Side-chain swaps in a minibinder designed against ribonuclease VapC

The target is VapC, a bacterial ribonuclease of the kind found in toxin–antitoxin systems. All structures here are computer models, and the effects on binding are predicted from them rather than measured.

Target sequence: MTNGDASPLFVDTNILVYANSASSQWHAPAQQALESAAAAGVELWISRQTLREYLAVVTRQQYFPSPLPVADAIARVQYFETIFQIAEDGPAVMARLLLLLQQVAVGGRQIHDANIVATMQAHGIRRLLTHNVADFTRFAAHVTVVPLVAVPGG

Starting design, a 66-residue minibinder: QSLGYRWALILFSRRFPEELREVREAAERGDDPEDVAELARDVLSSHEPAGRMLAADIEDYARRQQ

Predicted starting complex, target first:
């Protein structure tokens, strides 16, 4: 591939949820984004946190149309582990998180978003594919957000 | 237009290029998705549950096209 935008891409949990939920209005856009990146030769990354968050989302009682049975959620995680590059949690991720907390004001649940950014930094990944663009605005100096949909409000 | 399981098939092909070449070529030719799914299940039989899951995604895509 050309060297333009072939750098590694981190895939946020919401993209995995949408790509694997045919009833979501974001299903087709999520699959298209993953296909375009894959066809362009881009390395697609997720983390152990991403896998845990996926499990939490799809097994929750409020998950539409119904929670996945645990066996199905386990199989889907093993499938993701087979095809994605996995950013492991290690001391470097925590070290990057602590540095990031000195630079960006975050608290509470926002620590989880900061940990995604720290994981990316520890693994040299700069681009994040997500639908939750607003959640990562505070980290703009540290990651390049690739939105699932290009047009705000659309 | 024909979106669906292709992203996963591409990623599998990077991990298992020799094993998945037939499946990818069959999908690109436009072979019957159920035949593509059966082939995927066969060539990935040593990588379960991944083979089963990919085949199911292909079959689900085929049903949505009907």
């Amino acid at each position: 591939m050309t060297n333009g935008d072939a750098s590694p891409l981190f895939v946020d949990t919401n993209i995995l949820v949408y790509a694997n939920s045919a009833s979501s209005q974001w299903h087709a856009p999520a699959q298209q984004a993953l296909e375009s990146a894959a066809a362009a030769g881009v390395e697609l990354w997720i983390s152990r946190q991403t896998l845990r968050e996926y499990l939490a989302v799809v097994t929750r009682q409020q998950y539409f149309p119904s929670p996945l049975p645990v066996a199905d959620a386990i199989a889907r995680v093993q499938y993701f582990e087979t095809i994605f590059q996995i950013a492991e949690d290690g001391p470097a991720v925590m070290a990057r998180l602590l540095l990031l907390l000195q630079q960006v004001a975050v608290g509470g649940r926002q620590i989880h978003d900061a940990n995604i950014v720290a994981t990316m930094q520890a693994h040299g990944i700069r681009r994040l594919l997500t639908h939750n663009v607003a959640d990562f605005t505070r980290f703009a100096a540290h990651v390049t957000v690739v939105p699932l949909v290009a047009v705000p409000g659309g | 237009q024909s979106l669906g399981y292709r992203w996963a098939l591409i990623l599998f092909s990077r991990r298992f290029p020799e094993e998945l070449r037939e499946v990818r070529e069959a999908a690109e030719r436009g072979d019957d998705p159920e035949d593509v799914a059966e082939l995927a299940r066969d060539v990935l039989s040593s990588h379960e549950p991944a083979g089963r899951m990919l085949a199911a995604d292909i079959e689900d895509y085929a049903r949505r096209q009907q």

The site centers on target L34, L44, Y79, I83 and F84, a hydrophobic patch bordered by Q31, E35, R76 and T82. The binder's first helix lays W7, I10, L11 and F12 on and around this patch, while R6 pairs with target E35. Its second helix rests M53 on target A75, R76 and Y79, and D57 forms a salt bridge with R76. Each step swaps binder residues in the working design, the best one so far, and is compared with it.

The first step combines G4→R, L11→F, F12→S and F16→K, and is predicted to give a severely compromised binder. No reliable bound structure emerges. L11 had rested on target L44, I83 and F84, and F12 on Y79, T82 and I83. Crowding the first position and stripping the ring from the second could both hurt, but the swaps cannot be separated.

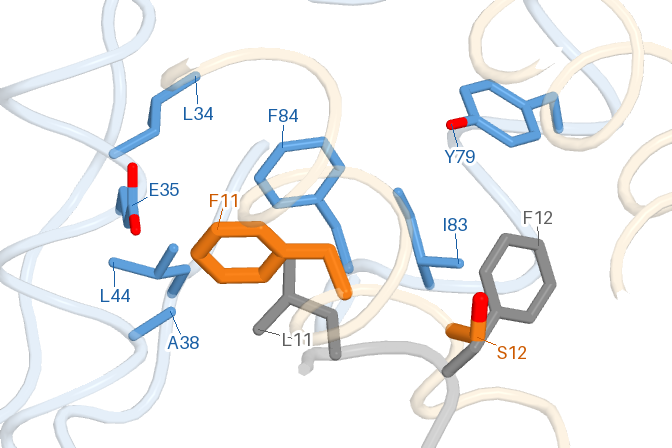
L11→F and F12→S laid onto the earlier pose near target L44, Y79, I83 and F84, with old side chains gray, new ones orange and target residues blue. Only one of the repeated predictions is pictured each time, with dashes for its possible hydrogen bonds; a bond that most other predictions lack is treated as absent in the text.

H47→F is predicted to be unfavorable for binding. Neither ring touches the target steadily, so the position's own contacts offer no explanation. Elsewhere, binder W7, F12 and P49 lose touch with target Q31, Y79 and A75, respectively, suggesting a small shift in pose.

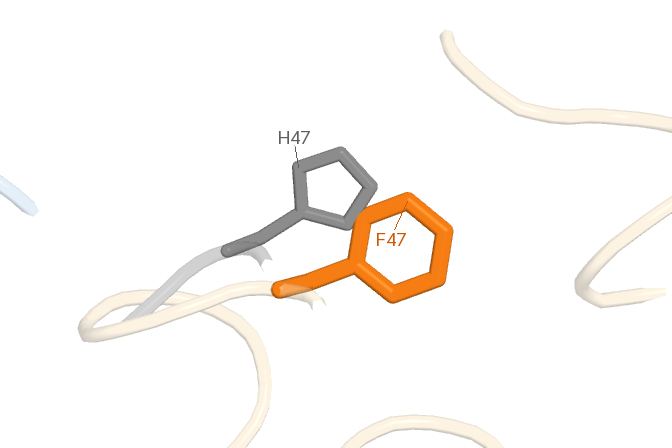
H47→F, with no target residue close enough to draw.

When G4→A, A8→D, A50→P and D57→G together meet the working design, the predicted advantage lies heavily with the working design. The variant has no dependable pose. Glycine cannot reproduce the bonds from D57 to target R76 and Y79, and proline may distort the helix where A50 met target T82.

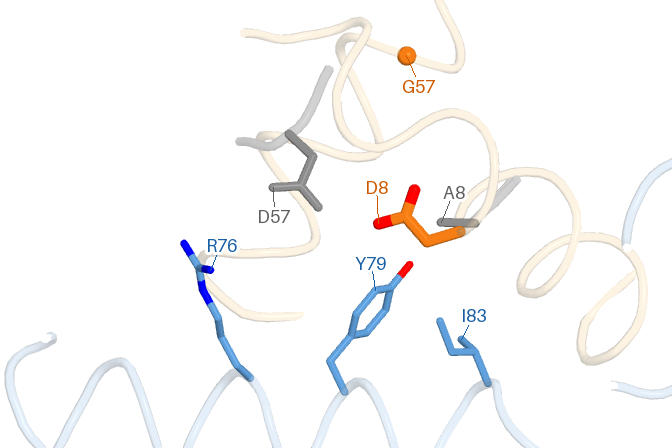
A8→D and D57→G beside target R76, Y79 and I83.

R6→H with F12→Q sharply weakens predicted binding, leaving the placement uncertain. Histidine is shorter than arginine and mostly uncharged, a poor substitute in the salt bridge to target E35. Glutamine brings a polar group to a spot that covered target Y79 and I83. Either could be responsible.

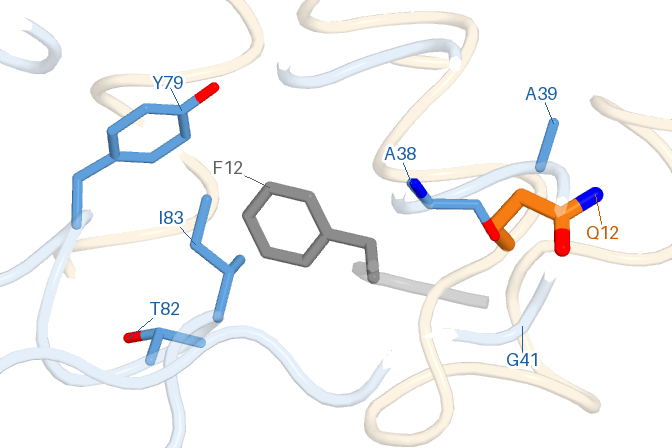
F12→Q laid onto the earlier pose near target Y79, T82 and I83.

The variant carrying L3→E, L11→A, F16→L and R21→E is modelled as a far poorer binder, without a settled pose. Alanine is probably too small to fill the space L11 occupied against target L44, I83 and F84, although the accompanying swaps may contribute.

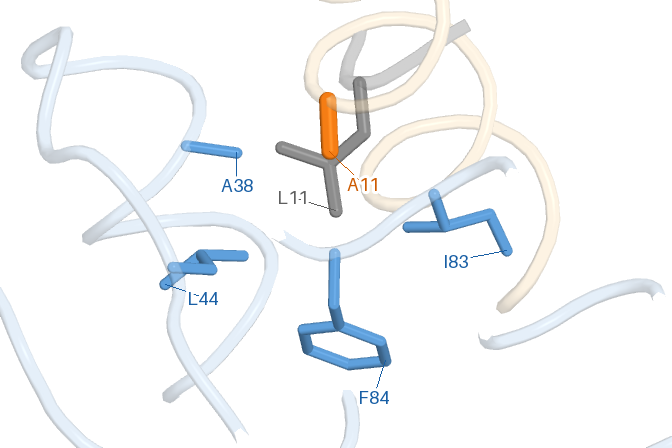
L11→A facing target L44, I83 and F84.

The set L3→A, A8→E, R15→N and F16→W is roughly neutral for predicted binding and is not kept. Binder E8 gains a hydrogen bond to target Y79 while D57 loses its own, possibly an even trade. N15 preserves arginine's bond to the target T82 backbone, and W16 leans on T82 as phenylalanine did.

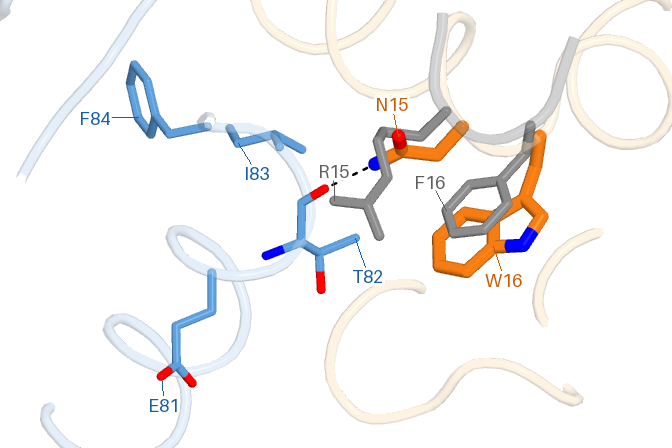
R15→N and W16, from F16→W, near target T82 and I83.

For F12→L against the working design, the predicted advantage goes to the variant, which becomes the new working design. Leucine keeps target T82 and I83 but gives up Y79. Binder L54 now reaches Y79, and R15 settles against T82, so the smaller hydrophobic side chain may let its neighbors approach more closely.

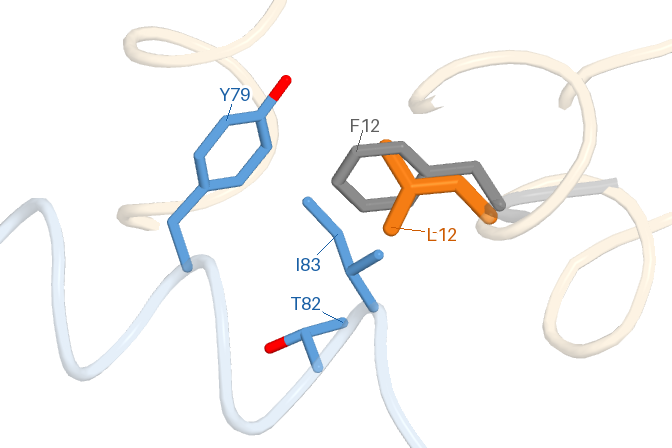
F12→L beside target Y79, T82 and I83.

G4→P weakens predicted binding. The glycine backbone had formed a hydrogen bond with target Q31, which proline only grazes. Proline lacks a backbone NH and stiffens the loop, and either property could cost that bond.

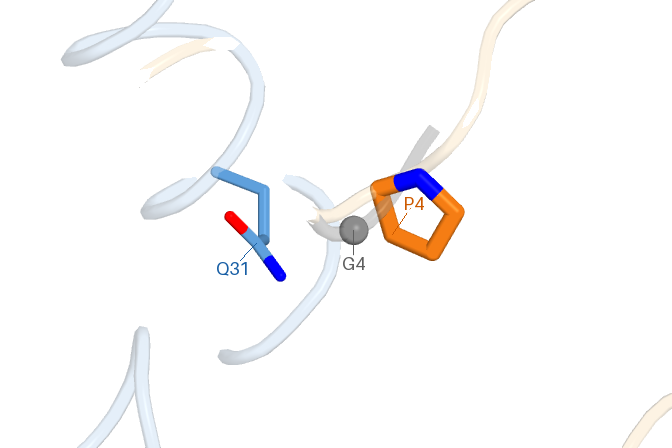
G4→P next to target Q31.

The variant with L12→F and D57→Q is expected to be a much weaker binder, and no trustworthy pose is found. Restoring F12 makes this the starting design with only D57 changed. That points to the loss of aspartate, since neutral glutamine cannot form a salt bridge with target R76.

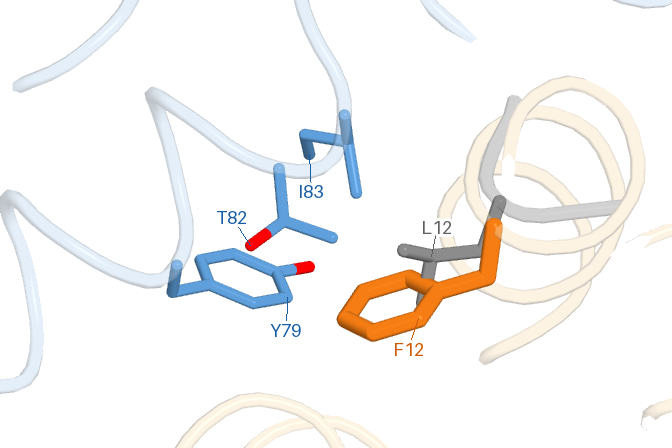
L12→F near target Y79, T82 and I83.

The combination L3→S, E18→Q, H47→F and P49→R is predicted to be favorable for binding, and all four swaps are carried forward. F47 now lies against target T82, which binder L12, R15 and F16 no longer pack against. S3, Q18 and R49 merely brush target E35, Q85 and Q78, respectively. Binder S2 gains a hydrogen bond to target E35, and R14 one to the G41 backbone. H47→F was harmful alone, so its effect appears to depend on its surroundings.

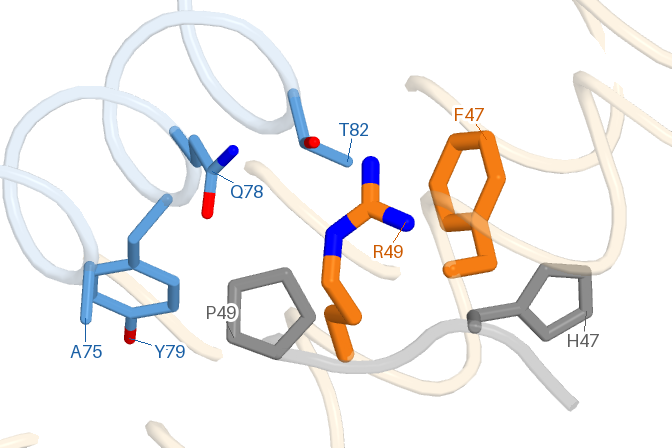
P49→R and H47→F near target A75, Q78, Y79 and T82.

Comparing L12→R, R14→W, R15→I and F47→I with the working design gives the working design a large predicted lead. The variant cannot be placed with confidence. The swaps remove the arginines that bonded to the target backbone at G41, V42 and T82, and put a charge where leucine met I83. Their individual costs are unknown.

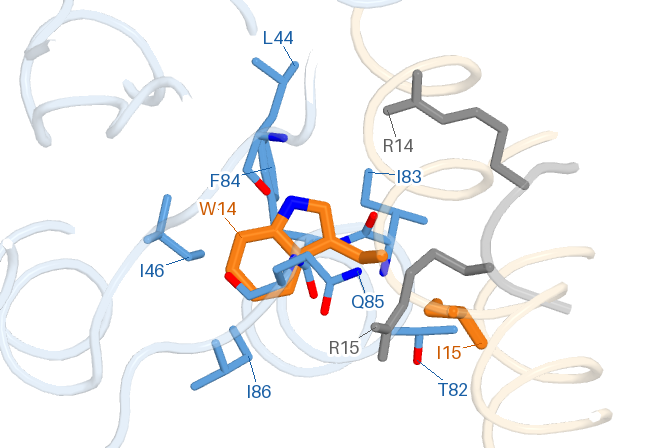
R14→W and R15→I laid onto the earlier pose near target L44, T82, I83 and Q85.

E34→R has essentially no effect on predicted binding and is not adopted. Neither side chain makes lasting contact with the target, which probably explains why reversing the charge matters so little.

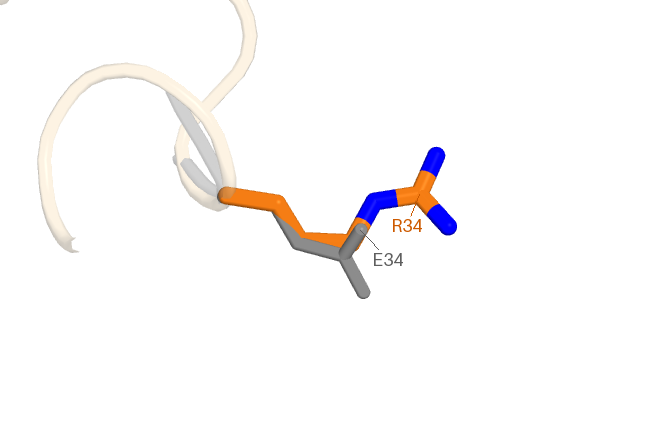
E34→R, with no target residue within drawing range.

Variant D57→S behaves as a compromised binder in the model. Serine, short and uncharged, loses the salt bridge to target R76, and binder L54 and S2 slip away from target Y79 and Q32. This single swap supports a role for the negative charge.

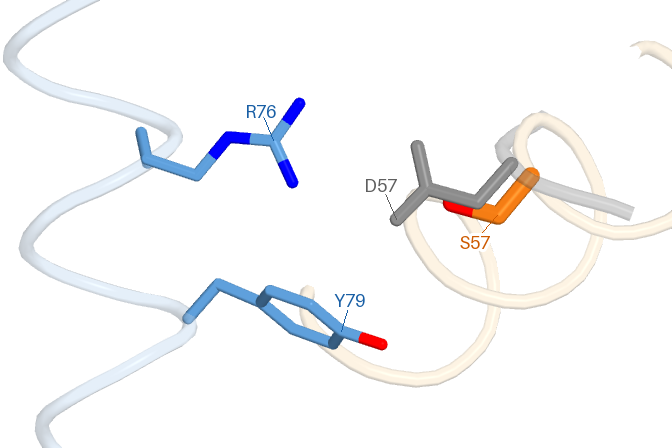
D57→S opposite target R76 and Y79.

R14→M with L54→F is about neutral for predicted binding, so the working design stands. Methionine forfeits the hydrogen bonds to the target G41 and V42 backbone, and F54 only skims Y79. Binder S2 and G4 also lose their bonds, while Y5 picks up target Q31. That rearrangement may compensate, and R14 appears replaceable in this setting.

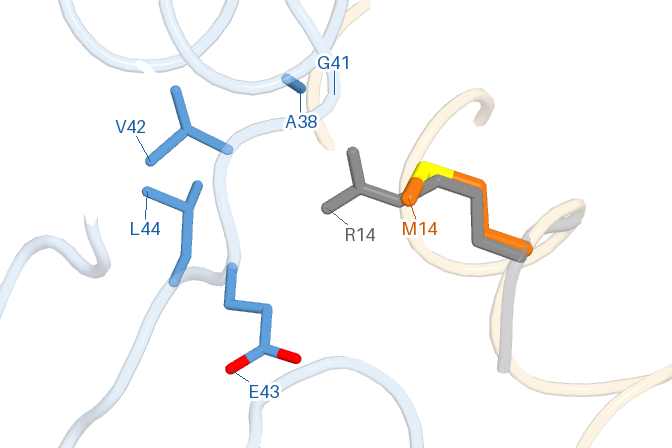
R14→M near target A38, G41 and V42.

Between F47→Q and the working design, the prediction strongly favors the working design. Glutamine does not hold the contact with target T82, and the bonds from binder S2 to E35 and R14 to G41 disappear. New contacts from binder R49 to Q78 and L12 to Y79 do not make up the difference. The ring seems to help seat this version of the binder.

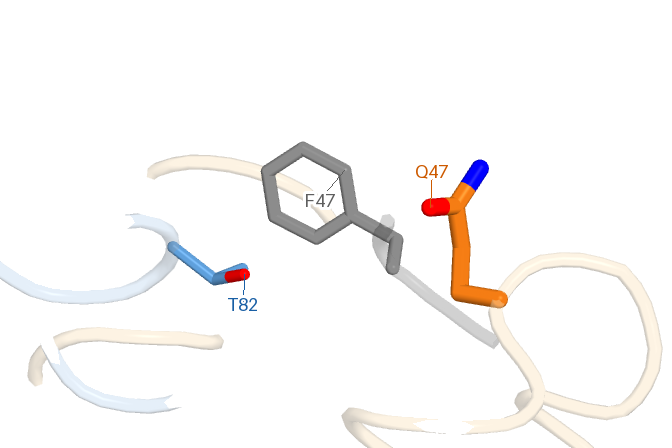
F47→Q beside target T82.

L12→F with L39→Q improves predicted binding, and the pair enters the working design. Phenylalanine touches target I83 just as leucine did, and position 39 stays clear of the target before and after. The contacts do not explain the gain, and neither swap can be credited alone.

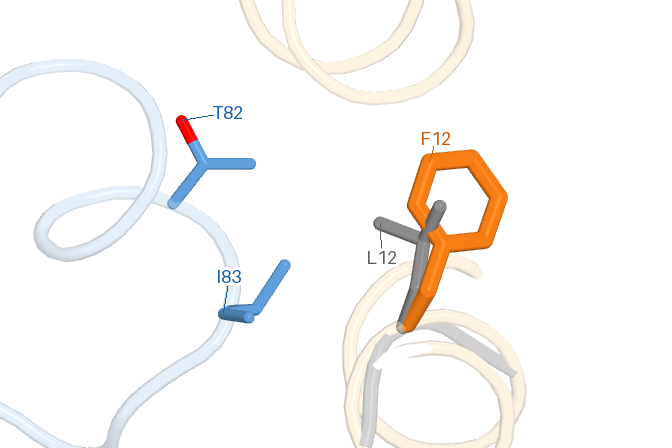
L12→F near target T82 and I83.

The variant with G4→A, E34→R, D42→N and F47→H is predicted to be a poorer binder and is set aside. A4 retains the backbone bond to target Q31, H47 still meets T82, and positions 34 and 42 remain off the interface. Binder L54 loses target Y79, while S3 and W7 gain hydrogen bonds to E35 and Q31. No single cause stands out.

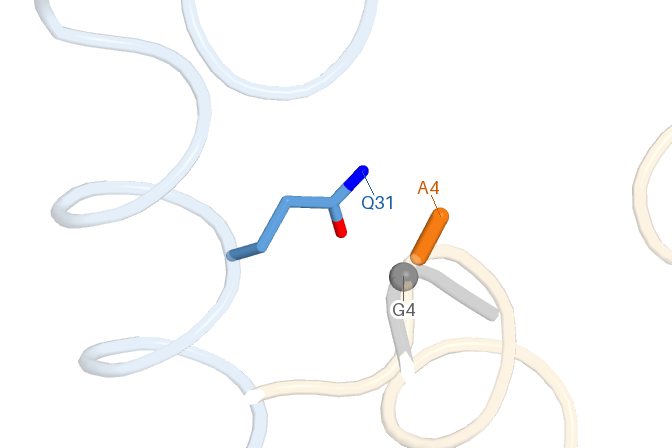
G4→A next to target Q31.

The best design overall carries L3→S, E18→Q, L39→Q, H47→F and P49→R, with F12 restored. It is predicted to bind far better than the start, with a confidently modelled interface.

Final sequence: QSSGYRWALILFSRRFPQELREVREAAERGDDPEDVAEQARDVLSSFERAGRMLAADIEDYARRQQ

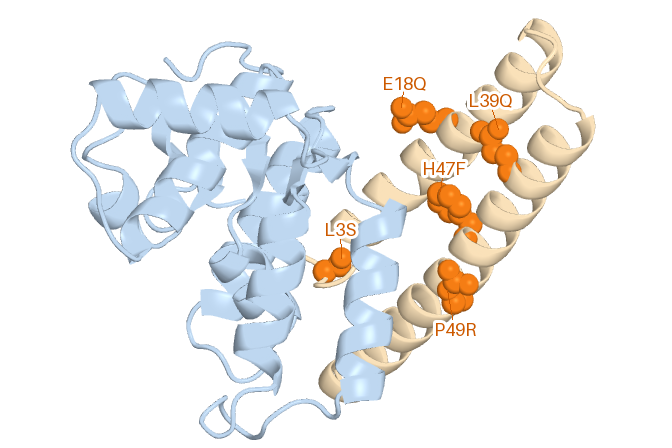
The final complex, with the target pale blue, the binder pale orange and side chains that differ from the start shown as orange spheres.

The predictions favor a hydrophobic first-helix face, with binder W7, I10 and L11 covering target L34, A38, L44, I83 and F84. W7 and I10 were never varied, so their importance is inferred from contacts. Position 12 suits leucine or phenylalanine against target I83, depending on context. On the second helix, the models favor aspartate at 57 opposite target R76 and, in the later designs, phenylalanine at 47 against T82, with M53 and L54 covering Y79. Polar groups line the rim, where the binder G4 backbone bonds to target Q31, R14 to the A38 and V42 backbone, and R15 and Q18 to Q85.

The predictions argue against proline at binder position 4, glutamine at 47 and loss of the charge at 57. Resizing L11 or making position 12 polar or charged also looks unfavorable, though those swaps were tested only alongside others.